The surface this nanobody covers on bacterial HisH, a subunit of imidazole glycerol phosphate synthase, is made of strands, loops and a short stretch of helix, with nonpolar side chains lying among charged ones.

Target sequence: MIALIDYGSGNLRSVQRALMKVGADVRVVSKPEELKDARAVVLPGVGAFDDCVNALNKQHMLAASKEFMKTGRPFLGICVGYQALFEKSEEFNSCAAGLGIFKGKVVRFAEKPGLKIPQIGWNQIEVAKQDCPLFKGIASGSYVYFVHSFFPQPMDTSIVATRTDYGQPFASSVWKDNVYATQFHPEKSQKIGLQLLKNFVKLAAN

Starting nanobody: QVQLQESGGGLVQAGGSLRLSCAASGNTFSTYPMGWYRQAPGKEREFVAAIDDDGDTRYADSVKGRFTISRDNAKNTVYLQMNSLKPEDTAVYYCASLLGLYWGQGTQVTVSS

Predicted complex (target, then binder):
């Protein structure tokens, strides 16, 4: 059983459907005790960093997610759920503290002539960690779907699983131990995204 | 194109000090974190220290209080001051930039007992 955290994110149902499509037994959860027996946890999210972190904290799910990660069972953060794993955001008027399990800050794309911010659309990933289980069967150069103005900038480059270029290189996904996260939306990335989710579901079965 | 070059390694007795430099050439990466990593024989490369564009620093627990990372953006150079060196600090030290796209060739640090 895979727990999908519901804090009111706009992509909850899209993530639920994508997980079910790849064969997951998905339970939508909103309380800390509901994580105890989960084989894996997925934290979805869209929108502002502070909205995500504050909503999770109000439900006591921020701390529960941190405790779940200590179990060694797989955890996946998506988009804002990826950003929430870092220490803080440079989003205007942001003051919420993220989980801080990864060191670094969430930053905005630099302004450049002709570069539209937010990034909206398909872009390529370069696999930096060939042994990352999520990218099994997924080649560098594969296209996935992005919709964001901000992205995490890890202090420790060894956690970077994929890089993407949009006016500048950024860490489009990270992996350390049992914790995975993507800036792109696998639930909106068609065949490649479904393969990534299938790989994650397999980690939960083991 | 970015090139990273480490210098300042060498042989030193336990308790001694060394200062490593990592000079970056080519495009500026002043907005990205830069960091030091090390690899001892038969071990995997491990994180040592990093510094971001705001000057915020992070250290591995094994070096905290003994090592200091600093950055001179005008010279495009990152430094690692290593004090109170121990034999277990013996390794090849690498600097890295741009999310691990660029790595230096490494500089050997050997700490004798």
């Amino acid at each position: 059983m895979i727990a999908l955290i519901d804090y009111g994110s706009g992509n909850l149902r899209s993530v639920q459907r994508a997980l079910m499509k790849v064969g997951a037994d998905v339970r939508v959860v909103s309380k800390p005790e509901e994580l105890k027996d989960a084989r894996a946890v997925v934290l979805p999210g869209v929108g502002a960093f502070d909205d995500c972190v504050n909503a999770l904290n109000k439900q006591h799910m921020l701390a529960a997610s941190k405790e779940f990660m200590k179990t060694g069972r797989p955890f996946l953060g998506i988009c804002v759920g990826y950003q929430a794993l870092f220490e803080k955001s440079e989003e205007f008027n942001s003051c919420a503290a993220g989980l801080g399990i990864f060191k670094g800050k969430v930053v905005r794309f630099a302004e450049k002539p002709g570069l539209k911010i937010p990034q909206i659309g398909w872009n390529q990933i370069e696999v930096a960690k060939q042994d990352c289980p999520l990218f099994k069967g997924i080649a560098s150069g594969s296209y996935v779907y992005f919709v964001h103005s901000f992205f995490p900038q890890p202090m420790d480059t060894s956690i970077v699983a994929t890089r993407t270029d949009y006016g500048q290189p950024f860490a489009s996904s990270v992996w350390k131990d049992n914790v995975y996260a993507t800036q792109f939306h696998p639930e909106k990335s068609q065949k490649i995204g479904l393969q990534l989710l299938k790989n994650f579901v397999k980690l939960a079965a083991n | 194109q970015v090139q990273l070059q480490e210098s300042g390694g060498g042989l030193v007795q336990a308790g001694g000090s060394l200062r490593l430099s990592c000079a970056a050439s080519g495009n500026t990466f002043s907005t990205y974190p830069m960091g030091w990593y090390r690899q001892a024989p038969g071990k995997e490369r491990e994180f040592v220290a990093a510094i971001d564009d705001d000057g915020d620093t992070r250290y591995a627990d094994s070096v905290k209080g003994r090592f200091t990372i600093s950055r001179d953006n005008a010279k495009n150079t990152v430094y690692l001051q290593m004090n109170s060196l121990k034999p277990e600090d013996t390794a090849v030290y690498y600097c890295a930039s741009l999310l691990g796209l660029y790595w230096g060739q490494g500089t050997q640090v050997t700490v004798s007992s």

All structures and binding effects here are model predictions, and experiments might show something different. Numbering runs sequentially along each chain, not by an antibody scheme. Each mutant carries swaps in the binder and is compared with the current lead, the best design so far.

## Mutant 1

Q: In CDR1, binder T31 makes a backbone hydrogen bond to target Q153, while binder Y32 hydrogen-bonds to target Q168 and the P169 backbone. Is T to F at position 31, with Y to M at position 32, favourable or unfavourable for predicted binding?

A: Strongly unfavourable, so the starting design stays. The mutant cannot be placed reliably on the target, leaving no contacts to explain the loss.

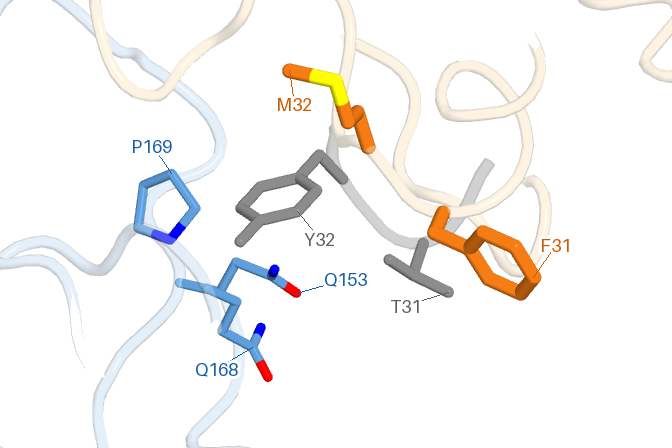
T to F at position 31 and Y to M at position 32 are overlaid on the earlier pose, with old side chains gray, new ones orange, and target Q153, Q168 and P169 blue. Each close-up shows one of several predicted models, with close polar atoms joined by dashes; the discussion ignores those that don't recur across predictions.

## Mutant 2

Q: In CDR2, binder D52 and R58 both touch target M155; the arginine also meets target K103 and forms a salt bridge with E87. Is the mutant with D to V at position 52 and R to F at position 58 predicted to bind better?

A: No, predicted far worse, and it is dropped. Its placement is too uncertain to reveal why.

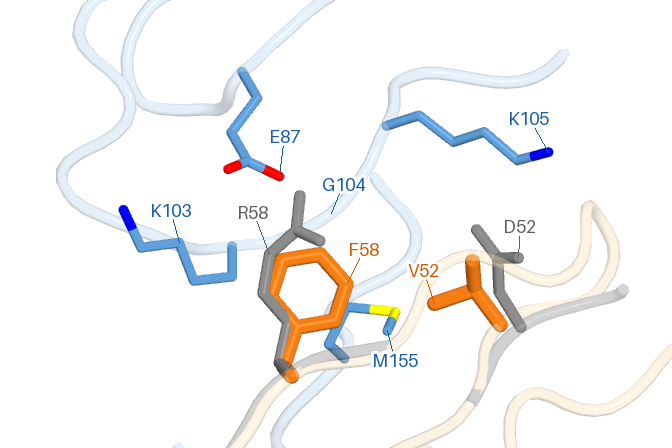
D to V at position 52 and R to F at position 58 are overlaid on the earlier pose near target E87, K103 and M155.

## Mutant 3

Q: In CDR3, binder L99 and L101 rest against target R163 and P169, the former also reaching F170 and A171. Is predicted binding worse or better with L to A at position 99 and L to R at position 101?

A: Better, and this becomes the current lead. Binder A99 keeps a backbone hydrogen bond to target R163, and binder G100 adds another. The new arginine forms salt bridges with target E126 and D165, despite the like charge of R163 nearby. A long polar side chain probably suits this charged patch, though either swap could contribute.

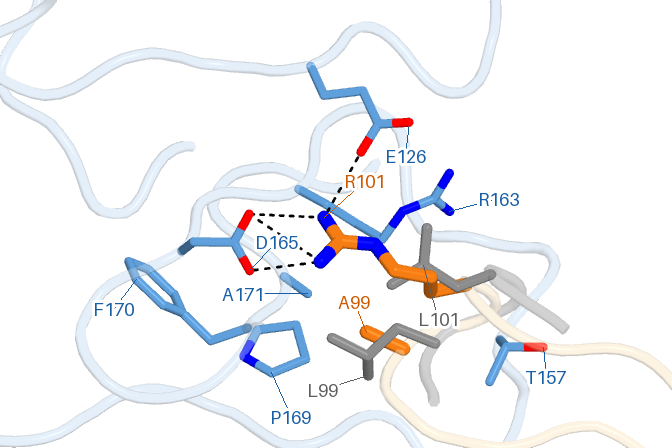
L to A at position 99 and L to R at position 101 appear with target E126, R163, D165 and F170.

## Mutant 4

Q: Binder L98 touches target P169, and binder R101 pairs with target E126 and D165. Is L to S at position 98, with R to F at position 101, favourable or unfavourable for modelled binding?

A: Strongly unfavourable; the current lead stands. Binder S98 makes a backbone hydrogen bond to target T157, and the phenylalanine leans on target V160 and R163. The arginine's salt bridges vanish and binder A99 loses its hold on target R163, suggesting a poorly seated loop.

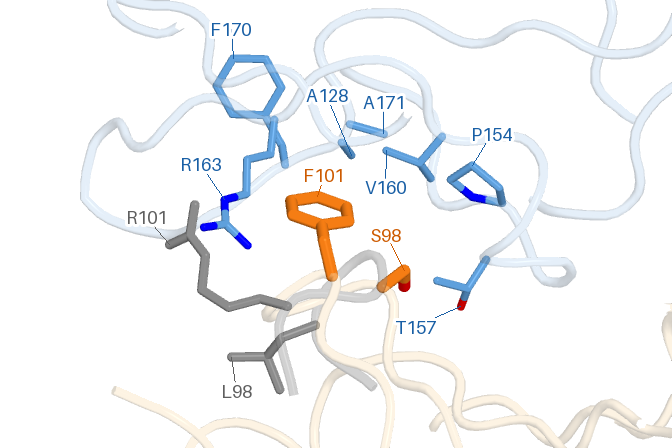
L to S at position 98 and R to F at position 101 appear with target T157, V160 and R163.

## Mutant 5

Q: Binder P33 sits against target Q153 and M155, and binder L98 against target P169. Do P to V at position 33 and L to M at position 98 make a better predicted binder?

A: Yes, predicted better, and both carry forward. The new residues keep the same partners, while binder D52 gains a salt bridge to target K105 and binder D53 nears the like charge of target E90. A subtle change in fit may be responsible.

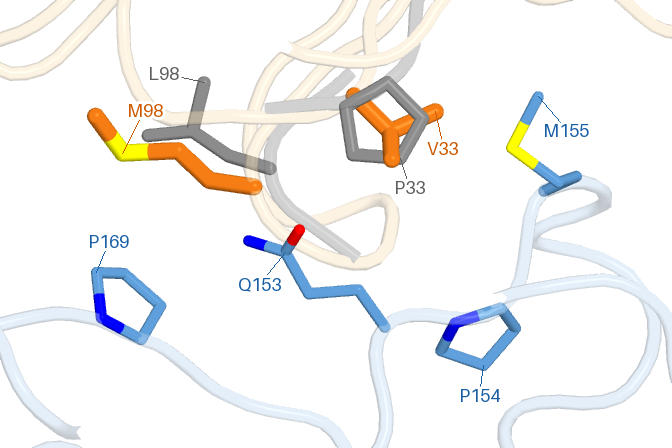
P to V at position 33 and L to M at position 98 appear with target Q153, M155 and P169.

## Mutant 6

Q: Binder D52 and R58 form salt bridges with target K105 and E87, respectively. Is expected binding worse or better with D to N at position 52 and R to D at position 58?

A: Better, and both join the current lead. Both residues still touch target M155, and the aspartate meets target K103, but the two salt bridges are gone. The contacts do not explain the gain, although an acid may suit the neighbouring lysine.

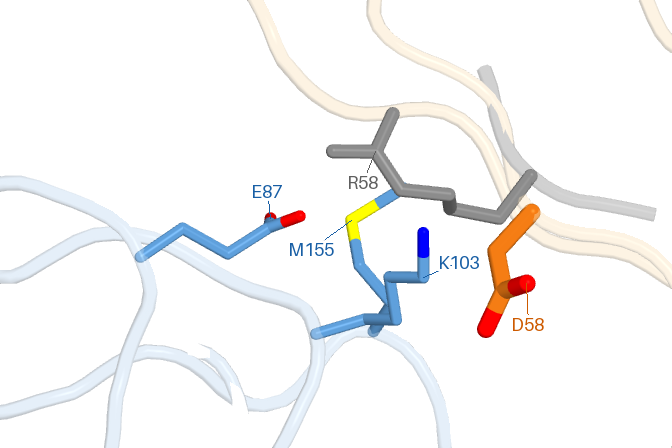
R to D at position 58 appears with target E87, K103 and M155.

## Mutant 7

Q: Binder D53 pairs with target K105, and binder R101 with target E126 and D165. Is D to F at position 53, with R to N at position 101, favourable or unfavourable for predicted binding?

A: Strongly unfavourable, so neither is kept. Both new side chains only graze the target. Binder D58 gains a salt bridge to target K103, but binder D56 loses its bridge to target K88. Loosening two loops together probably accounts for the drop.

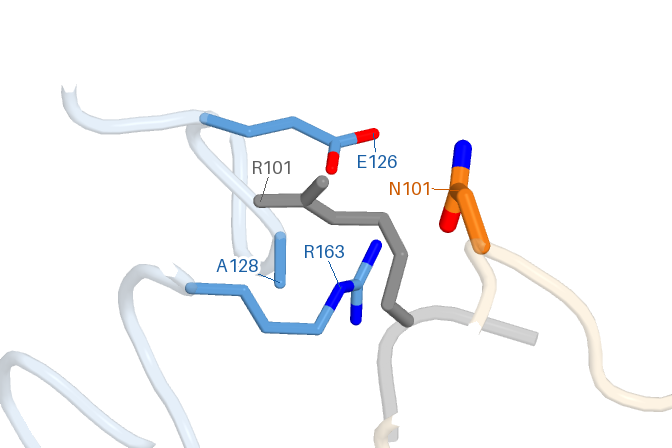
R to N at position 101 appears near target E126, A128 and R163, with the old binder overlaid on the new pose.

## Mutant 8

Q: Binder T31 bonds through its backbone to target Q153, and binder R101 touches target P169 as well as the two acids. Is the mutant with T to N at position 31 and R to Q at position 101 predicted to bind better?

A: No, predicted comparable, and the current lead stays. Binder N31 keeps the backbone bond, while the glutamine touches target P169 and hydrogen-bonds to R163. That bond, and relief from charge repulsion, may offset the lost salt bridges.

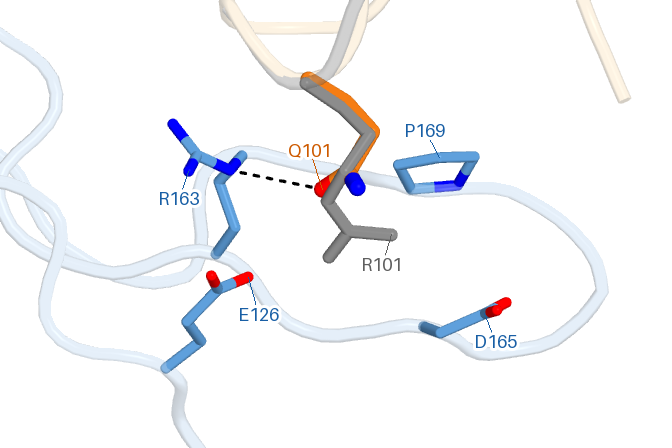
R to Q at position 101 appears with target E126, R163, D165 and P169.

## Mutant 9

Q: Binder A99 nestles against target R163, F170 and A171, while binder R101 bridges target E126 and D165. Is computed binding worse or better with A to L at position 99 and R to E at position 101?

A: Far worse, and the mutant is set aside. The leucine adds contact with target V160 and P169, but the glutamate brings negative charge close to target E126. Repulsion in place of attraction is a likely cost.

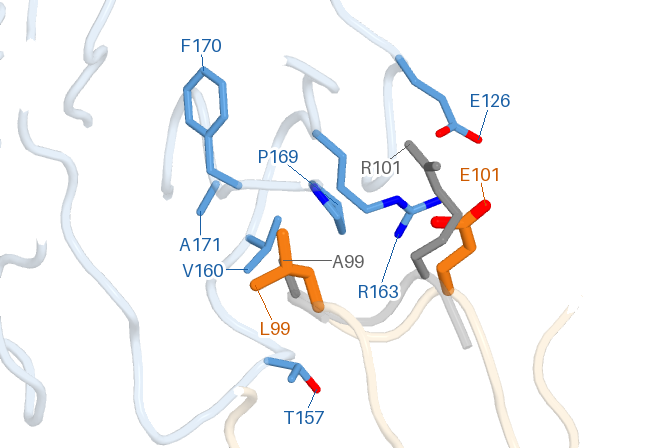
A to L at position 99 and R to E at position 101 appear with target E126, V160, R163 and P169.

## Mutant 10

Q: Binder D56 forms a salt bridge with target K88, and binder T57 just brushes target M155. Is D to E at position 56, with T to F at position 57, favourable or unfavourable for predicted binding?

A: Neither; it looks neutral and is not adopted. The longer acid keeps the bridge and the ring hardly reaches the target, which probably explains why little changes.

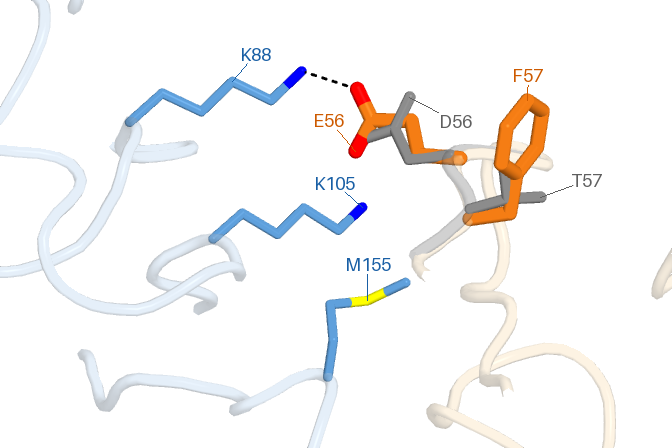
D to E at position 56 and T to F at position 57 appear with target K88, K105 and M155.

## Mutant 11

Q: Binder Y32 lies against target Q168 and hydrogen-bonds to it, while binder M98 touches target P169. Do Y to F at position 32 and M to L at position 98 make a better predicted binder?

A: No, predicted comparable, leaving the current lead in place. The phenylalanine loses the hydrogen bond and most of the contact, while the leucine still meets target P169. The tyrosine hydroxyl seems to contribute little.

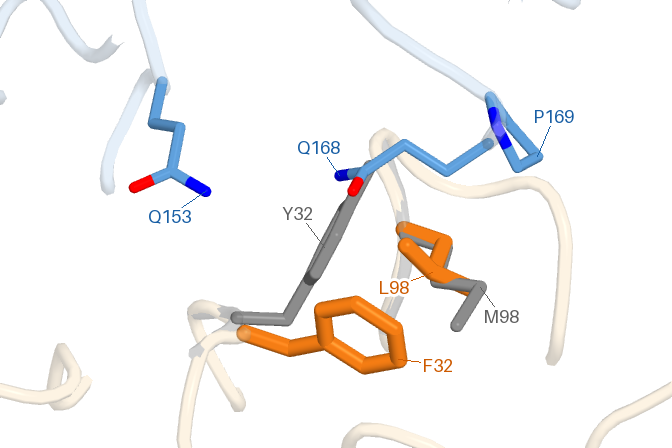
Y to F at position 32 and M to L at position 98 appear with target Q153, Q168 and P169.

## Mutant 12

Q: Binder D53 pairs with target K105 near E90, and binder D58 rests against target K103 and M155. Is modelled binding worse or better with D to E at position 53 and D to Y at position 58?

A: Worse, so both aspartates stay. The tyrosine keeps the same neighbours, but the glutamate loses the salt bridge while remaining near target E90. That loss, or removing an acid beside target K103, may be the cause.

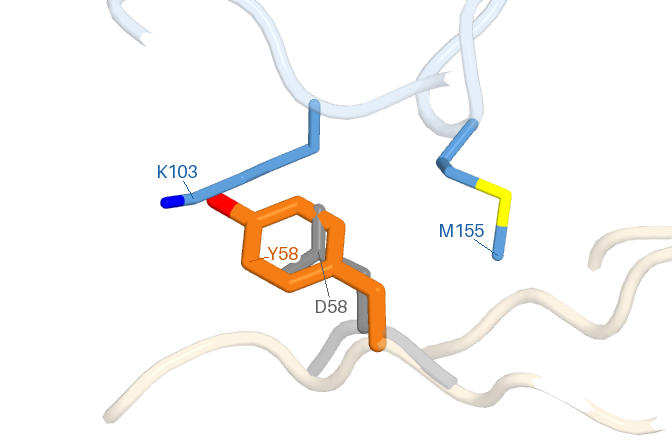
D to Y at position 58 appears with target K103 and M155.

## Mutant 13

Q: Binder A99 contacts target R163, F170 and A171, and binder R101 reaches target E126 and D165. Is A to L at position 99, with R to L at position 101, favourable or unfavourable for expected binding?

A: Unfavourable; the current lead holds. Both restored leucines meet target R163 and P169, apparently without making up for the lost salt bridges. The drop is smaller than in mutant 9, which differs only at position 101, so glutamate fares worse there than leucine.

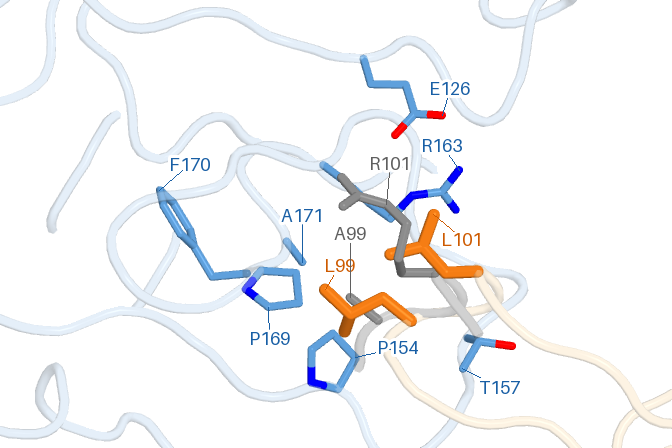
A to L at position 99 and R to L at position 101 appear with target E126, R163, P169 and F170.

## Mutant 14

Q: Binder Y32 hydrogen-bonds to target Q168, and binder M98 leans on target P169. Is the mutant with Y to F at position 32 and M to N at position 98 predicted to bind better?

A: No, predicted comparable, and it is not kept. Both residues still touch their partners, though the hydrogen bond is gone. Mutant 11 differs only by leucine at position 98 and fares similarly, suggesting that this site need not be hydrophobic.

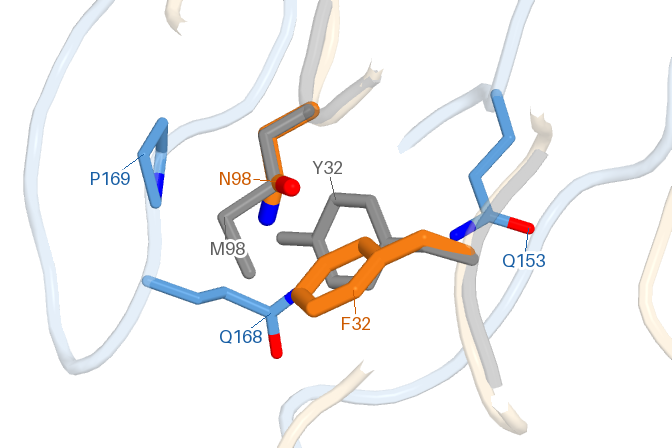
Y to F at position 32 and M to N at position 98 appear with target Q153, Q168 and P169.

## Mutant 15

Q: Binder Y32 engages target Q168, and binder R101 engages target E126, D165 and P169. Is predicted binding worse or better with Y to Q at position 32 and R to V at position 101?

A: Far worse, and both are discarded. The glutamine only skims target P169, and the valine touches target R163 without engaging the acids. Binder D56 also loses its bridge to target K88, although binder D58 gains one to target K103. The interface probably shifts as both sites lose their grip.

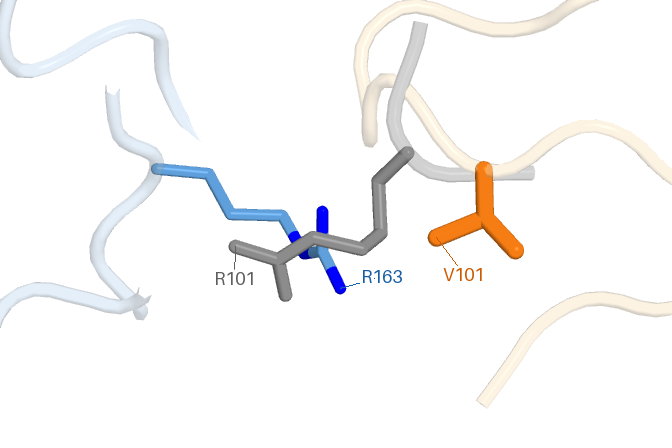
R to V at position 101 appears beside target R163, with the old binder overlaid on the new pose.

## What the target wants

The best design overall is mutant 6, predicted to bind far better than the start. It accumulates binder V33, N52, D58, M98, A99 and R101.

Final sequence: QVQLQESGGGLVQAGGSLRLSCAASGNTFSTYVMGWYRQAPGKEREFVAAINDDGDTDYADSVKGRFTISRDNAKNTVYLQMNSLKPEDTAVYYCASMAGRYWGQGTQVTVSS

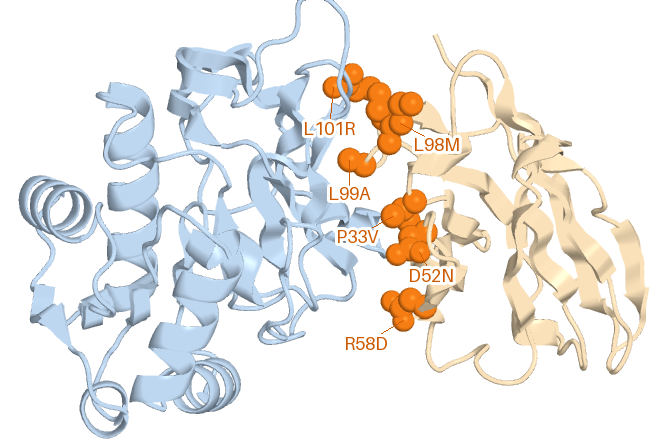
The final complex shows the target in pale blue and the binder in pale orange, with side chains that differ from the start as orange spheres.

Because the swaps come in pairs, most single-position preferences are inferences. In CDR3, the predictions favour alanine at position 99, its backbone bonded to target R163, together with a long polar side chain at 101. Arginine reaches target E126 and D165, and glutamine appears a workable substitute.

Around target M155, they favour contact from binder V33, A50, N52 and D58, flanked by aspartates at 53 and 54 for target K105 and either acid at 56 for target K88. The binder's T31 backbone holds target Q153, and its framework Y37 and F47 meet target T157 and D156. Binder positions 31, 57 and 98 look tolerant, and 32 accepts tyrosine or phenylalanine.

The predictions favour avoiding acidic, hydrophobic or short side chains at binder position 101. With less certainty, they also argue against an aromatic ring at 58, replacing the aspartate at 53, or losing the ring at 32.